Substitutions in a minibinder against an insect deaminase-like protein

The target was a 2-iminobutanoate/2-iminopropanoate deaminase-like protein from Endopterygota. The site lay mostly on two of its loops: one running from I9 to S21, with the nonpolar side chains of I9, C11, V13, P15 and P16, and a highly charged one running from R40 to E44. The strand residues R6 and N7 led into the first loop.

Target sequence: MAVTKRNIISCCVAPPTGPYSHAVLADNVVYVSGTFGIDRRTGEFVCGGTGEEFRQALRNMRTVLKEAGSDFDKVVKVNIILRNMKDLCIINNIYKEYFYELPYPARTIHQGKLPMSAAVEIEAVALSGPVDLGE

The starting design was a minibinder of 85 residues: SKEAEIAALEAEMRALFAELEARGGSAKNLRVLQQWYNAYLEFKAQGQRQEDLIKYLRAIIELVREFLADVESDDDDDDDRRRRN

The two are predicted to dock like this:
């Protein structure tokens, strides 16, 4: 029996800037591409510093998750790249506003260079559809 | 048919691009539209679902109409200034 694969494209976030999809839904698992705090209308990072970029990145990612039949409460793994690890406290405070349901997903945060002077990038792996919480 | 709807939306989009360019749409806004159009072409070449392509074309058209509205406001302001001078 063949598995299913669907490339997720969203008209509600900025287009991909290279050869990738916003996400791929493979059976019931969503793989979300690295997401930035880009305003879809301007194609630019939002103003206001790392925190505001991260808020916009989270809003963009939520849009993509919802189009894949998911949301933040179905995310199982998060990867974050920060340009400057000094922003970790700001990132964690904002992160809790979006990932407020327990248990938290697995997470890795790295410091690294990002394209186009981005301050932060987030990617995620999530489940799609109904989730049975095992006991 | 969805094929006919896609063709009509593509024609409408191209006409609006030409109108925006002719009316002096900003280079920044034209670059944004180019990014959206290039993504659309890539999605179409990848065989994305026709209903998704239709949604994407409608989003591009909506964005072009927003940019056209911005230019119309600038044109009105320029005309008022010329009359005062």
């Amino acid at each position: 029996m063949a598995v299913t694969k669907r490339n997720i494209i969203s008209c509600c976030v900025a287009p991909p800037t290279g050869p990738y999809s916003h996400a791929v839904l493979a059976d019931n698992v969503v793989y979300v591409s690295g997401t930035f705090g880009i305003d879809r209308r301007t194609g630019e990072f939002v103003c206001g510093g790392t925190g505001e970029e991260f808020r916009q990145a989270l809003r963009n990612m939520r849009t993509v998750l919802k189009e894949a039949g998911s949301d933040f409460d179905k995310v199982v793994k998060v990867n974050i790249i920060l340009r400057n690890m000094k922003d970790l406290c700001i990132i964690n405070n904002i992160y809790k506003e979006y990932f407020y349901e327990l248990p938290y997903p697995a997470r890795t945060i790295h410091q690294g260079k990002l394209p186009m002077s981005a301050a932060v990038e987030i990617e995620a792996v999530a489940l799609s559809g109904p989730v049975d919480l095992g006991e | 048919s969805k094929e006919a709807e896609i063709a009509a939306l593509e024609a409408e989009m191209r006409a609006l691009f030409a109108e925006l360019e002719a009316r002096g749409g900003s280079a920044k806004n034209l670059r944004v539209l180019q990014q959206w159009y290039n993504a659309y072409l890539e999605f179409k070449a990848q065989g994305q679902r026709q209903e998704d392509l239709i949604k994407y074309l409608r989003a591009i058209i909506e964005l072009v109409r927003e940019f056209l509205a911005d230019v119309e406001s600038d044109d009105d302001d320029d005309d008022d200034r010329r009359r005062r001078n």

It faced the target with helix 2, helix 3 and the loop between them, and each substitution was made on the best design so far. All structures and outcomes here were computed, so statements about binding describe predicted interfaces that no experiment has tested.

The first design carried W36M in helix 2, where the tryptophan reached both target loops, lying against C11, V13, P15 and R40. It was predicted to bind worse than the starting design. The methionine only grazed target C11, and a new salt bridge from binder K55 to target E67 did not make up the difference. A thin, flexible side chain probably could not cover the surface spanned by the broad indole ring.

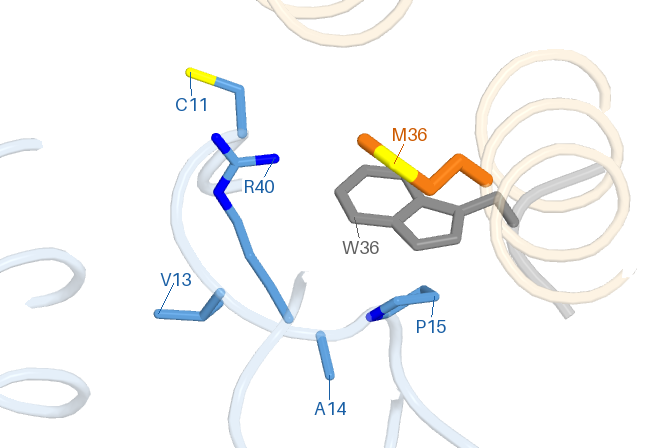
W36M, with the old side chain in gray, the new one in orange, and target residues C11, V13, A14, P15 and R40 in blue. Throughout, dashed lines are the polar contacts of just the one model drawn; some don't hold up in repeat predictions, and the text doesn't count them.

A59M lengthened a helix 3 alanine that sat against target C11. The substitution was predicted to be harmful, and the methionine could not be placed reliably. An alanine in contact with the target implies a close approach of the helix, so there may have been no room for a longer side chain.

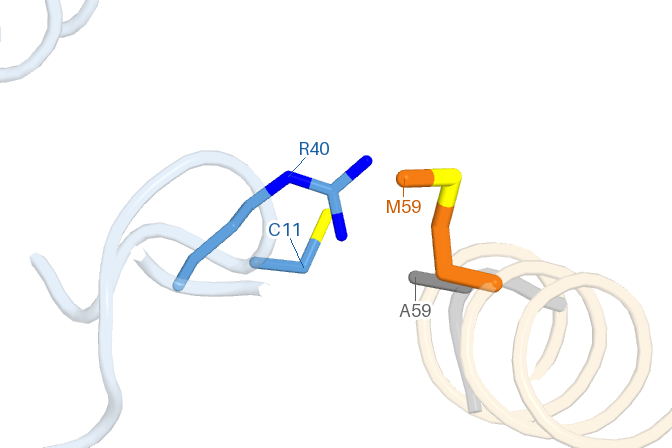
A59M beside target residues C11 and R40.

Farther along helix 3, F67Y added a hydroxyl to a ring that rested on target R41. This design was predicted to bind about as well as the starting one and was not kept. The tyrosine formed a hydrogen bond to the backbone of R41. Such a bond can be worth little when both partners must give up water to make it, which may have been the case here.

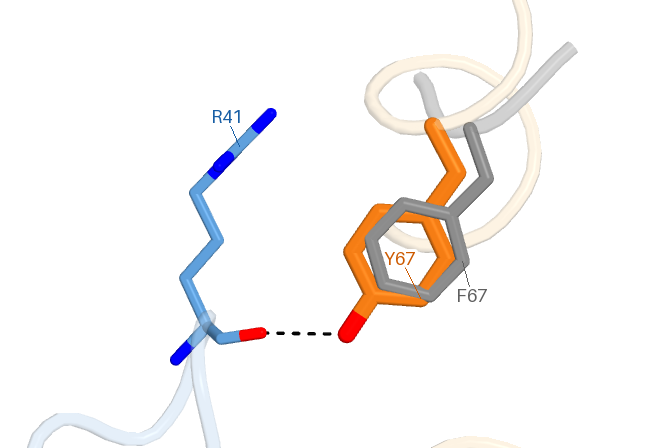
F67Y next to target residue R41.

F43R put a positive charge in helix 2, in place of a phenylalanine that touched target I9 and P16. Predicted binding was worse. The arginine kept I9 but lost P16, and the binder shifted on the target: its E66 gained a salt bridge with target R40, while its Q48 came away from I9. The bulky, strongly hydrated guanidinium group may have been hard to accommodate in the original arrangement.

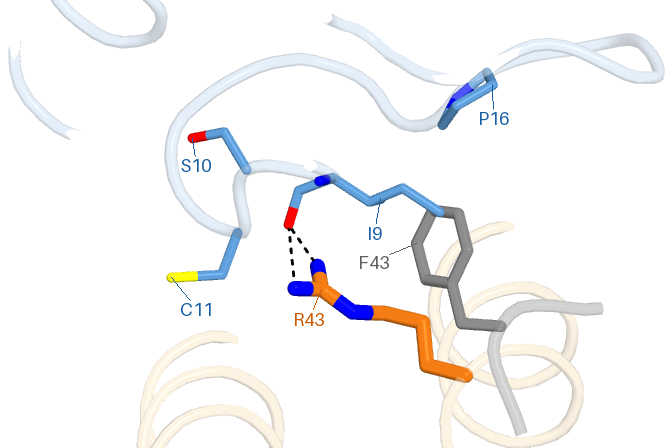
F43R with target residues I9, S10, C11 and P16.

One turn back on helix 2, A39V added two methyl groups to an alanine that lay against target P15. The design was predicted to bind far worse, and the model gave no trustworthy position for the valine. Valine branches right beside the backbone, and that bulk plausibly crowded the target's rigid proline ring.

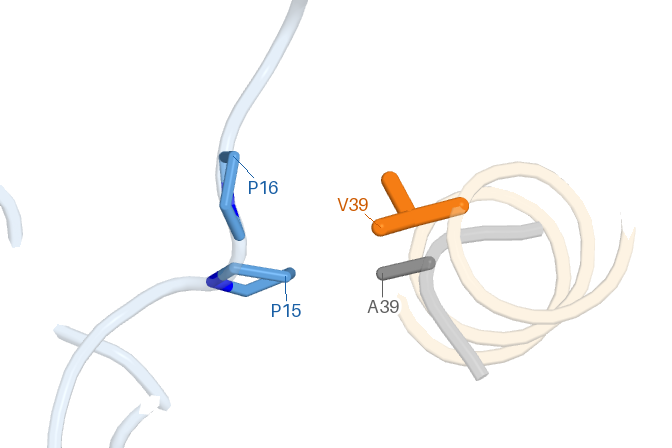
A39V opposite target prolines P15 and P16.

V32A trimmed a helix 2 valine that contacted T42 in the target's charged loop. This was predicted to be harmful. Where the alanine would sit was uncertain, so its contacts offered no explanation, but the valine's methyl groups probably supplied useful packing against the threonine.

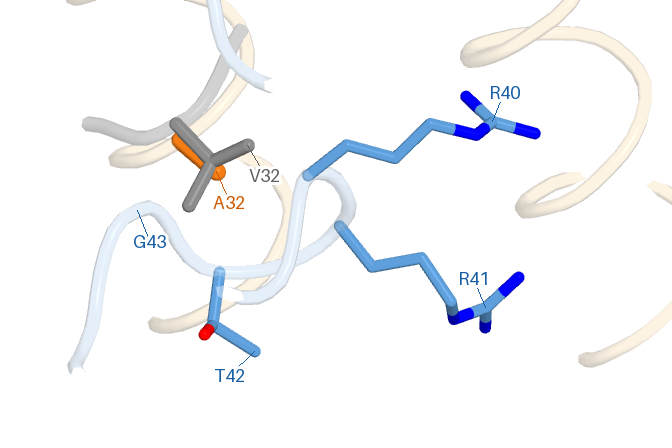
V32A near target residues R40, R41, T42 and G43.

In helix 3, Y56L exchanged the tyrosine lying along target S10 and C11 for a shorter, aliphatic residue. The result was predicted to bind far worse, with no dependable placement for the leucine. Hydrophobic character alone was apparently not enough, and this stretch of the loop may have needed the reach and flat face of a ring.

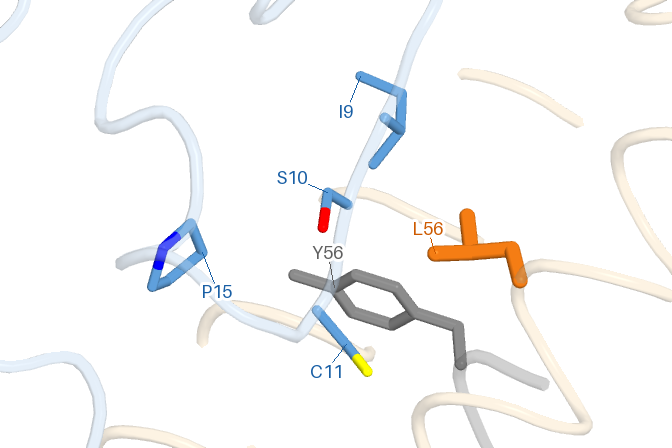
Y56L with target residues I9, S10, C11 and P15.

A39P returned to the helix 2 alanine facing target P15. It was predicted to be harmless but no improvement, so the starting design remained the best design so far. The proline still touched P15. Binder W36 gained a hydrogen bond to the backbone of target R40 and lost contact with V13, while binder F67 and D70 both let go of target R41. Proline usually strains a helix, but its ring folds back onto its own backbone, so it may have avoided the crowding suspected for valine.

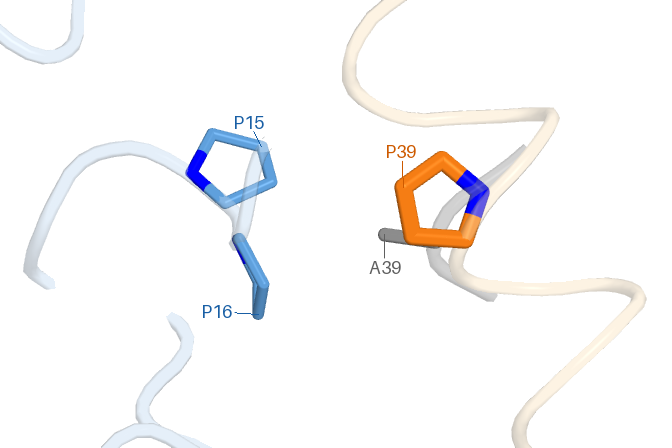
A39P opposite target residues P15 and P16.

F43K replaced the helix 2 phenylalanine on target I9 and P16 with lysine. This design was predicted to bind better and became the best design so far. The lysine lay against I9 and donated a hydrogen bond to its backbone. Elsewhere, binder R49 was no longer near the like charge of target R6, and the contacts of binder W36 with V13 and binder Q48 with I9 were lost. Since arginine had fared worse here, positive charge alone was an unlikely cause. More probably, the slimmer lysine fitted along I9 in a way that arginine could not.

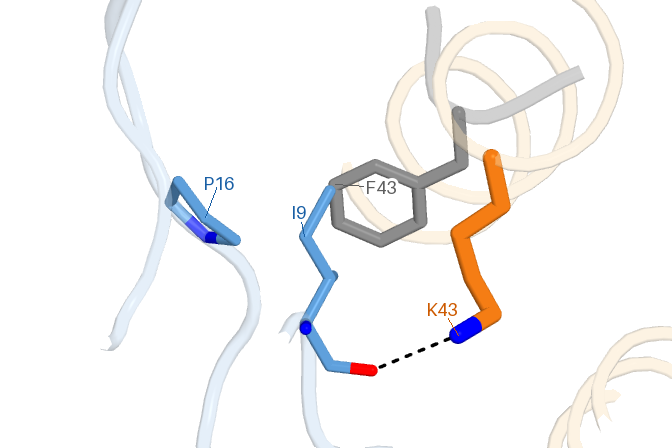
F43K beside target residues I9 and P16.

With K43 in place, V32E introduced an acid in helix 2 where the valine now only brushed target R41 and T42. The substitution was predicted to be very harmful, and the glutamate had no well-defined position. Nearby arginines do not guarantee a salt bridge, and the carboxylate might instead have been partly buried or repelled by target E44. Together with V32A, this suggested that valine's size and nonpolar character both mattered.

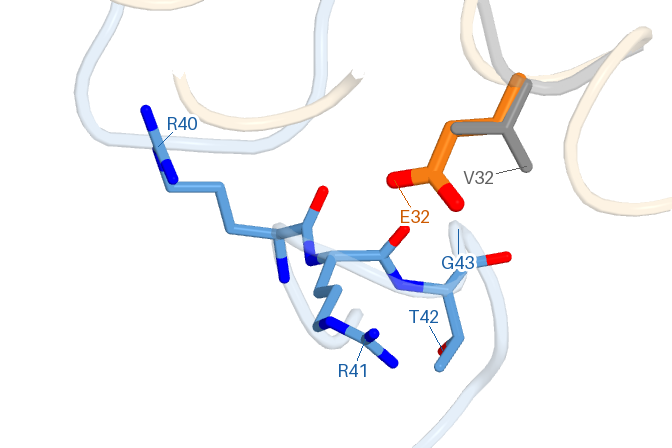
V32E, overlaid on the earlier design's pose, with target residues R40, R41, T42 and G43.

Q35F placed an aromatic ring in helix 2, at a glutamine that made only glancing contact with target P15 and T17. It was predicted to bind far worse than the best design so far. The ring could not be located with confidence, leaving the cause unclear. The glutamine's light contact may simply not have meant that there was a cavity to fill.

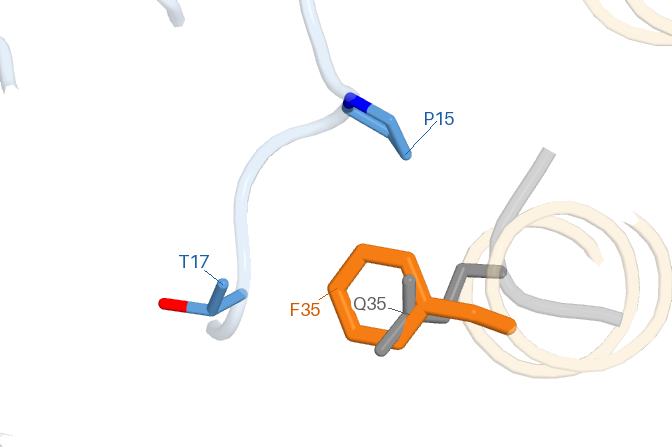
Q35F near target residues P15 and T17.

E42Q removed the charge from a helix 2 glutamate that leaned on target I9, while preserving its shape. The change was predicted to be helpful and was carried forward with K43. The glutamine leaned on I9 too, so the contacts did not explain the gain. One possibility is that a neutral amide cost less to withdraw from water beside a hydrophobic residue. An amide can also donate hydrogen bonds, which a carboxylate cannot.

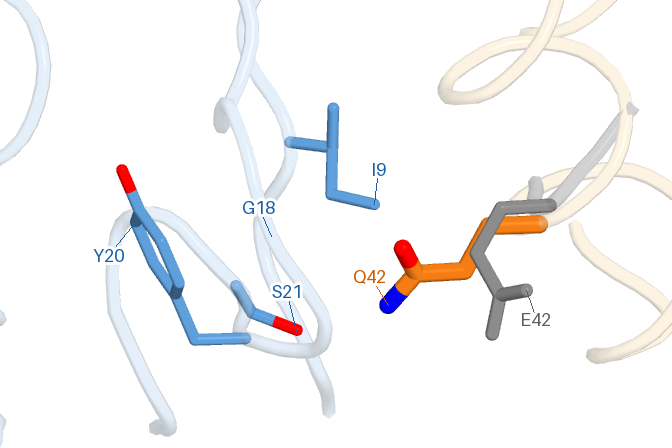
E42Q among target residues I9, G18, Y20 and S21.

Y56E, made on the design with Q42 and K43, put glutamate in place of the helix 3 tyrosine, which by then covered target I9, S10 and C11. Predicted binding was far worse, and no reliable arrangement emerged for the new residue. The likely cost was both the loss of the ring and the arrival of a charge against a largely nonpolar surface.

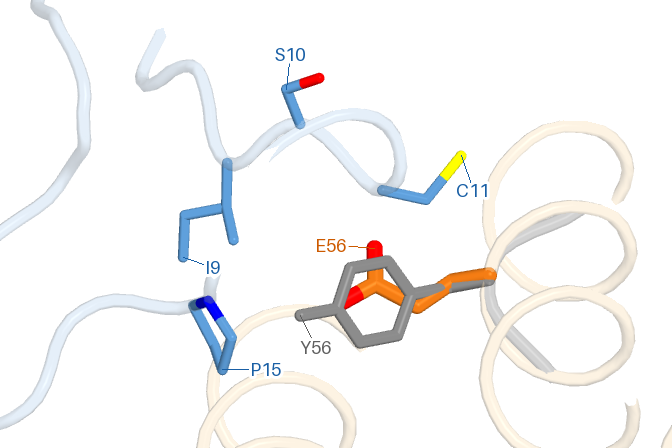
Y56E, superimposed on the earlier design's pose, with target residues I9, S10, C11 and P15.

Y56F took only the hydroxyl from that same tyrosine on target I9, S10 and C11. The design was predicted to bind worse, though the drop was smaller than those for leucine and glutamate. The phenylalanine held on to I9 and C11 but not S10, and binder K43 lost its packing against I9. The series suggested that the ring did much of the work, with the hydroxyl extending the contact to S10 and perhaps helping to seat the neighboring side chains.

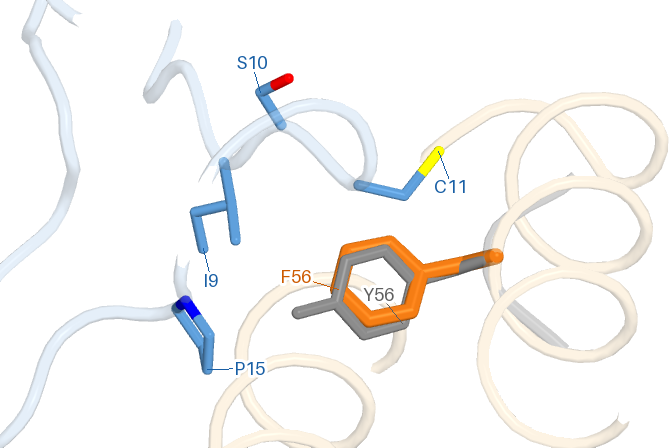
Y56F alongside target residues I9, S10, C11 and P15.

K43M swapped the helix 2 lysine, which lay on target I9 and hydrogen-bonded to its backbone, for an uncharged chain of similar shape. This was predicted to bind better, and with Q42 retained it became the best design so far. The methionine kept the packing on I9 without the hydrogen bond. The gain came even though binder Q46 lost contact with target N7 and binder R49 was again close to target R6. Neither the hydrogen bond nor relief of that repulsion therefore seemed essential. Lysine and methionine share a slender, unbranched shape that phenylalanine and the broad-tipped arginine lack, and methionine probably offered it without the cost of burying a charge.

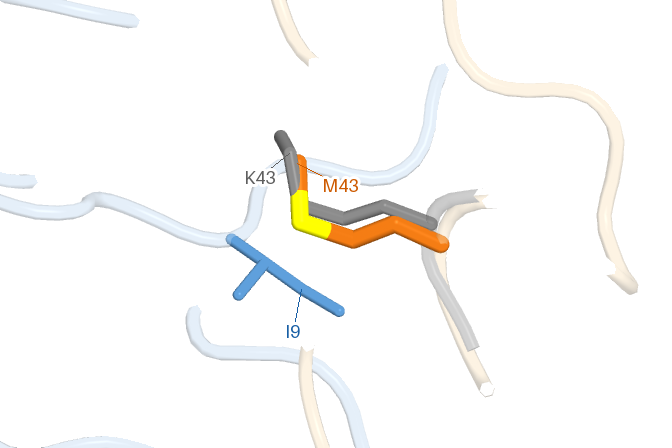
K43M against target residue I9.

In the loop between the helices, Q48N shortened a glutamine that now touched target N7 and hydrogen-bonded to its backbone. The substitution was predicted to be harmless, with no real gain, and the glutamine stayed. Asparagine preserved the hydrogen bond but gave up the packing, which suggested that the packing contributed little.

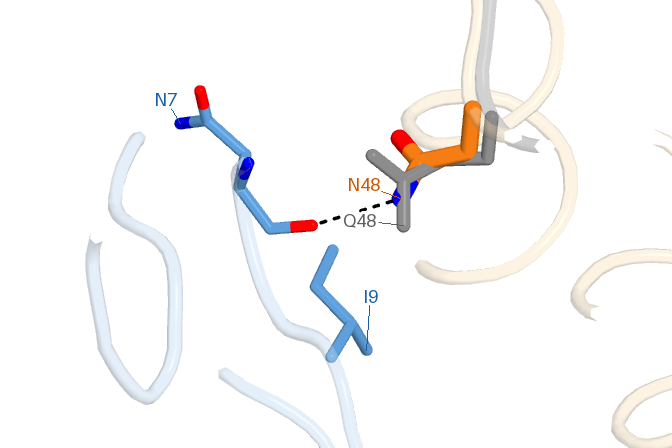
Q48N with target residues N7 and I9.

The best design overall was E42Q/F43M, with the methionine reached by way of lysine. It was predicted to bind far better than the starting design, and its interface was modelled with confidence.

Its sequence was: SKEAEIAALEAEMRALFAELEARGGSAKNLRVLQQWYNAYLQMKAQGQRQEDLIKYLRAIIELVREFLADVESDDDDDDDRRRRN

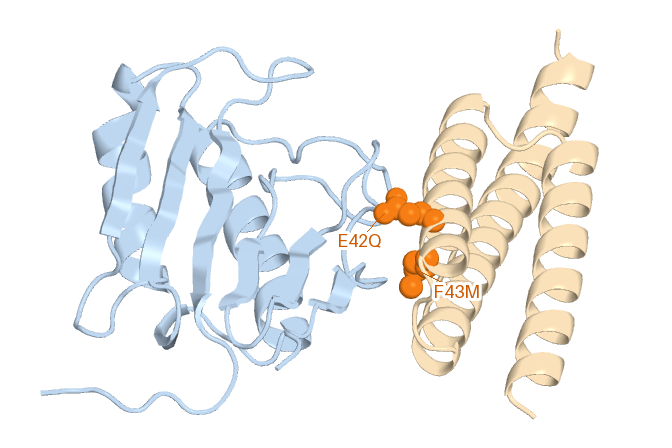
The whole final complex, with the target in pale blue, the binder in pale orange and the side chains changed by E42Q/F43M as orange spheres.

Taken together, the predictions favored a binder that fitted closely around the target's I9 to P15 stretch with mostly uncharged side chains. Tryptophan at binder position 36 spanned target C11, P15 and R40, and tyrosine at 56 covered I9, S10 and C11, with both its ring and its hydroxyl appearing to count. Around I9, the preference was for a flexible, nonpolar methionine at 43 and a neutral glutamine at 42, which in the final model also hydrogen-bonded to the backbone of target Y20. Compact residues suited the other close approaches: valine at 32, alanine at 59, and alanine at 39, where proline was tolerated.

At the charged loop, the final model paired binder K28 with target E44 and binder E66 and D70 with target R41, although no substitution tested those salt bridges directly. Binder L63 and F67 also rested on R41, and positions 67 and 48 accepted conservative changes without benefit. The predictions argued against giving up the rings at 36 and 56, placing an acid at 32, 42 or 56, shrinking the valine at 32, and introducing phenylalanine at 35, valine at 39, arginine at 43 or methionine at 59.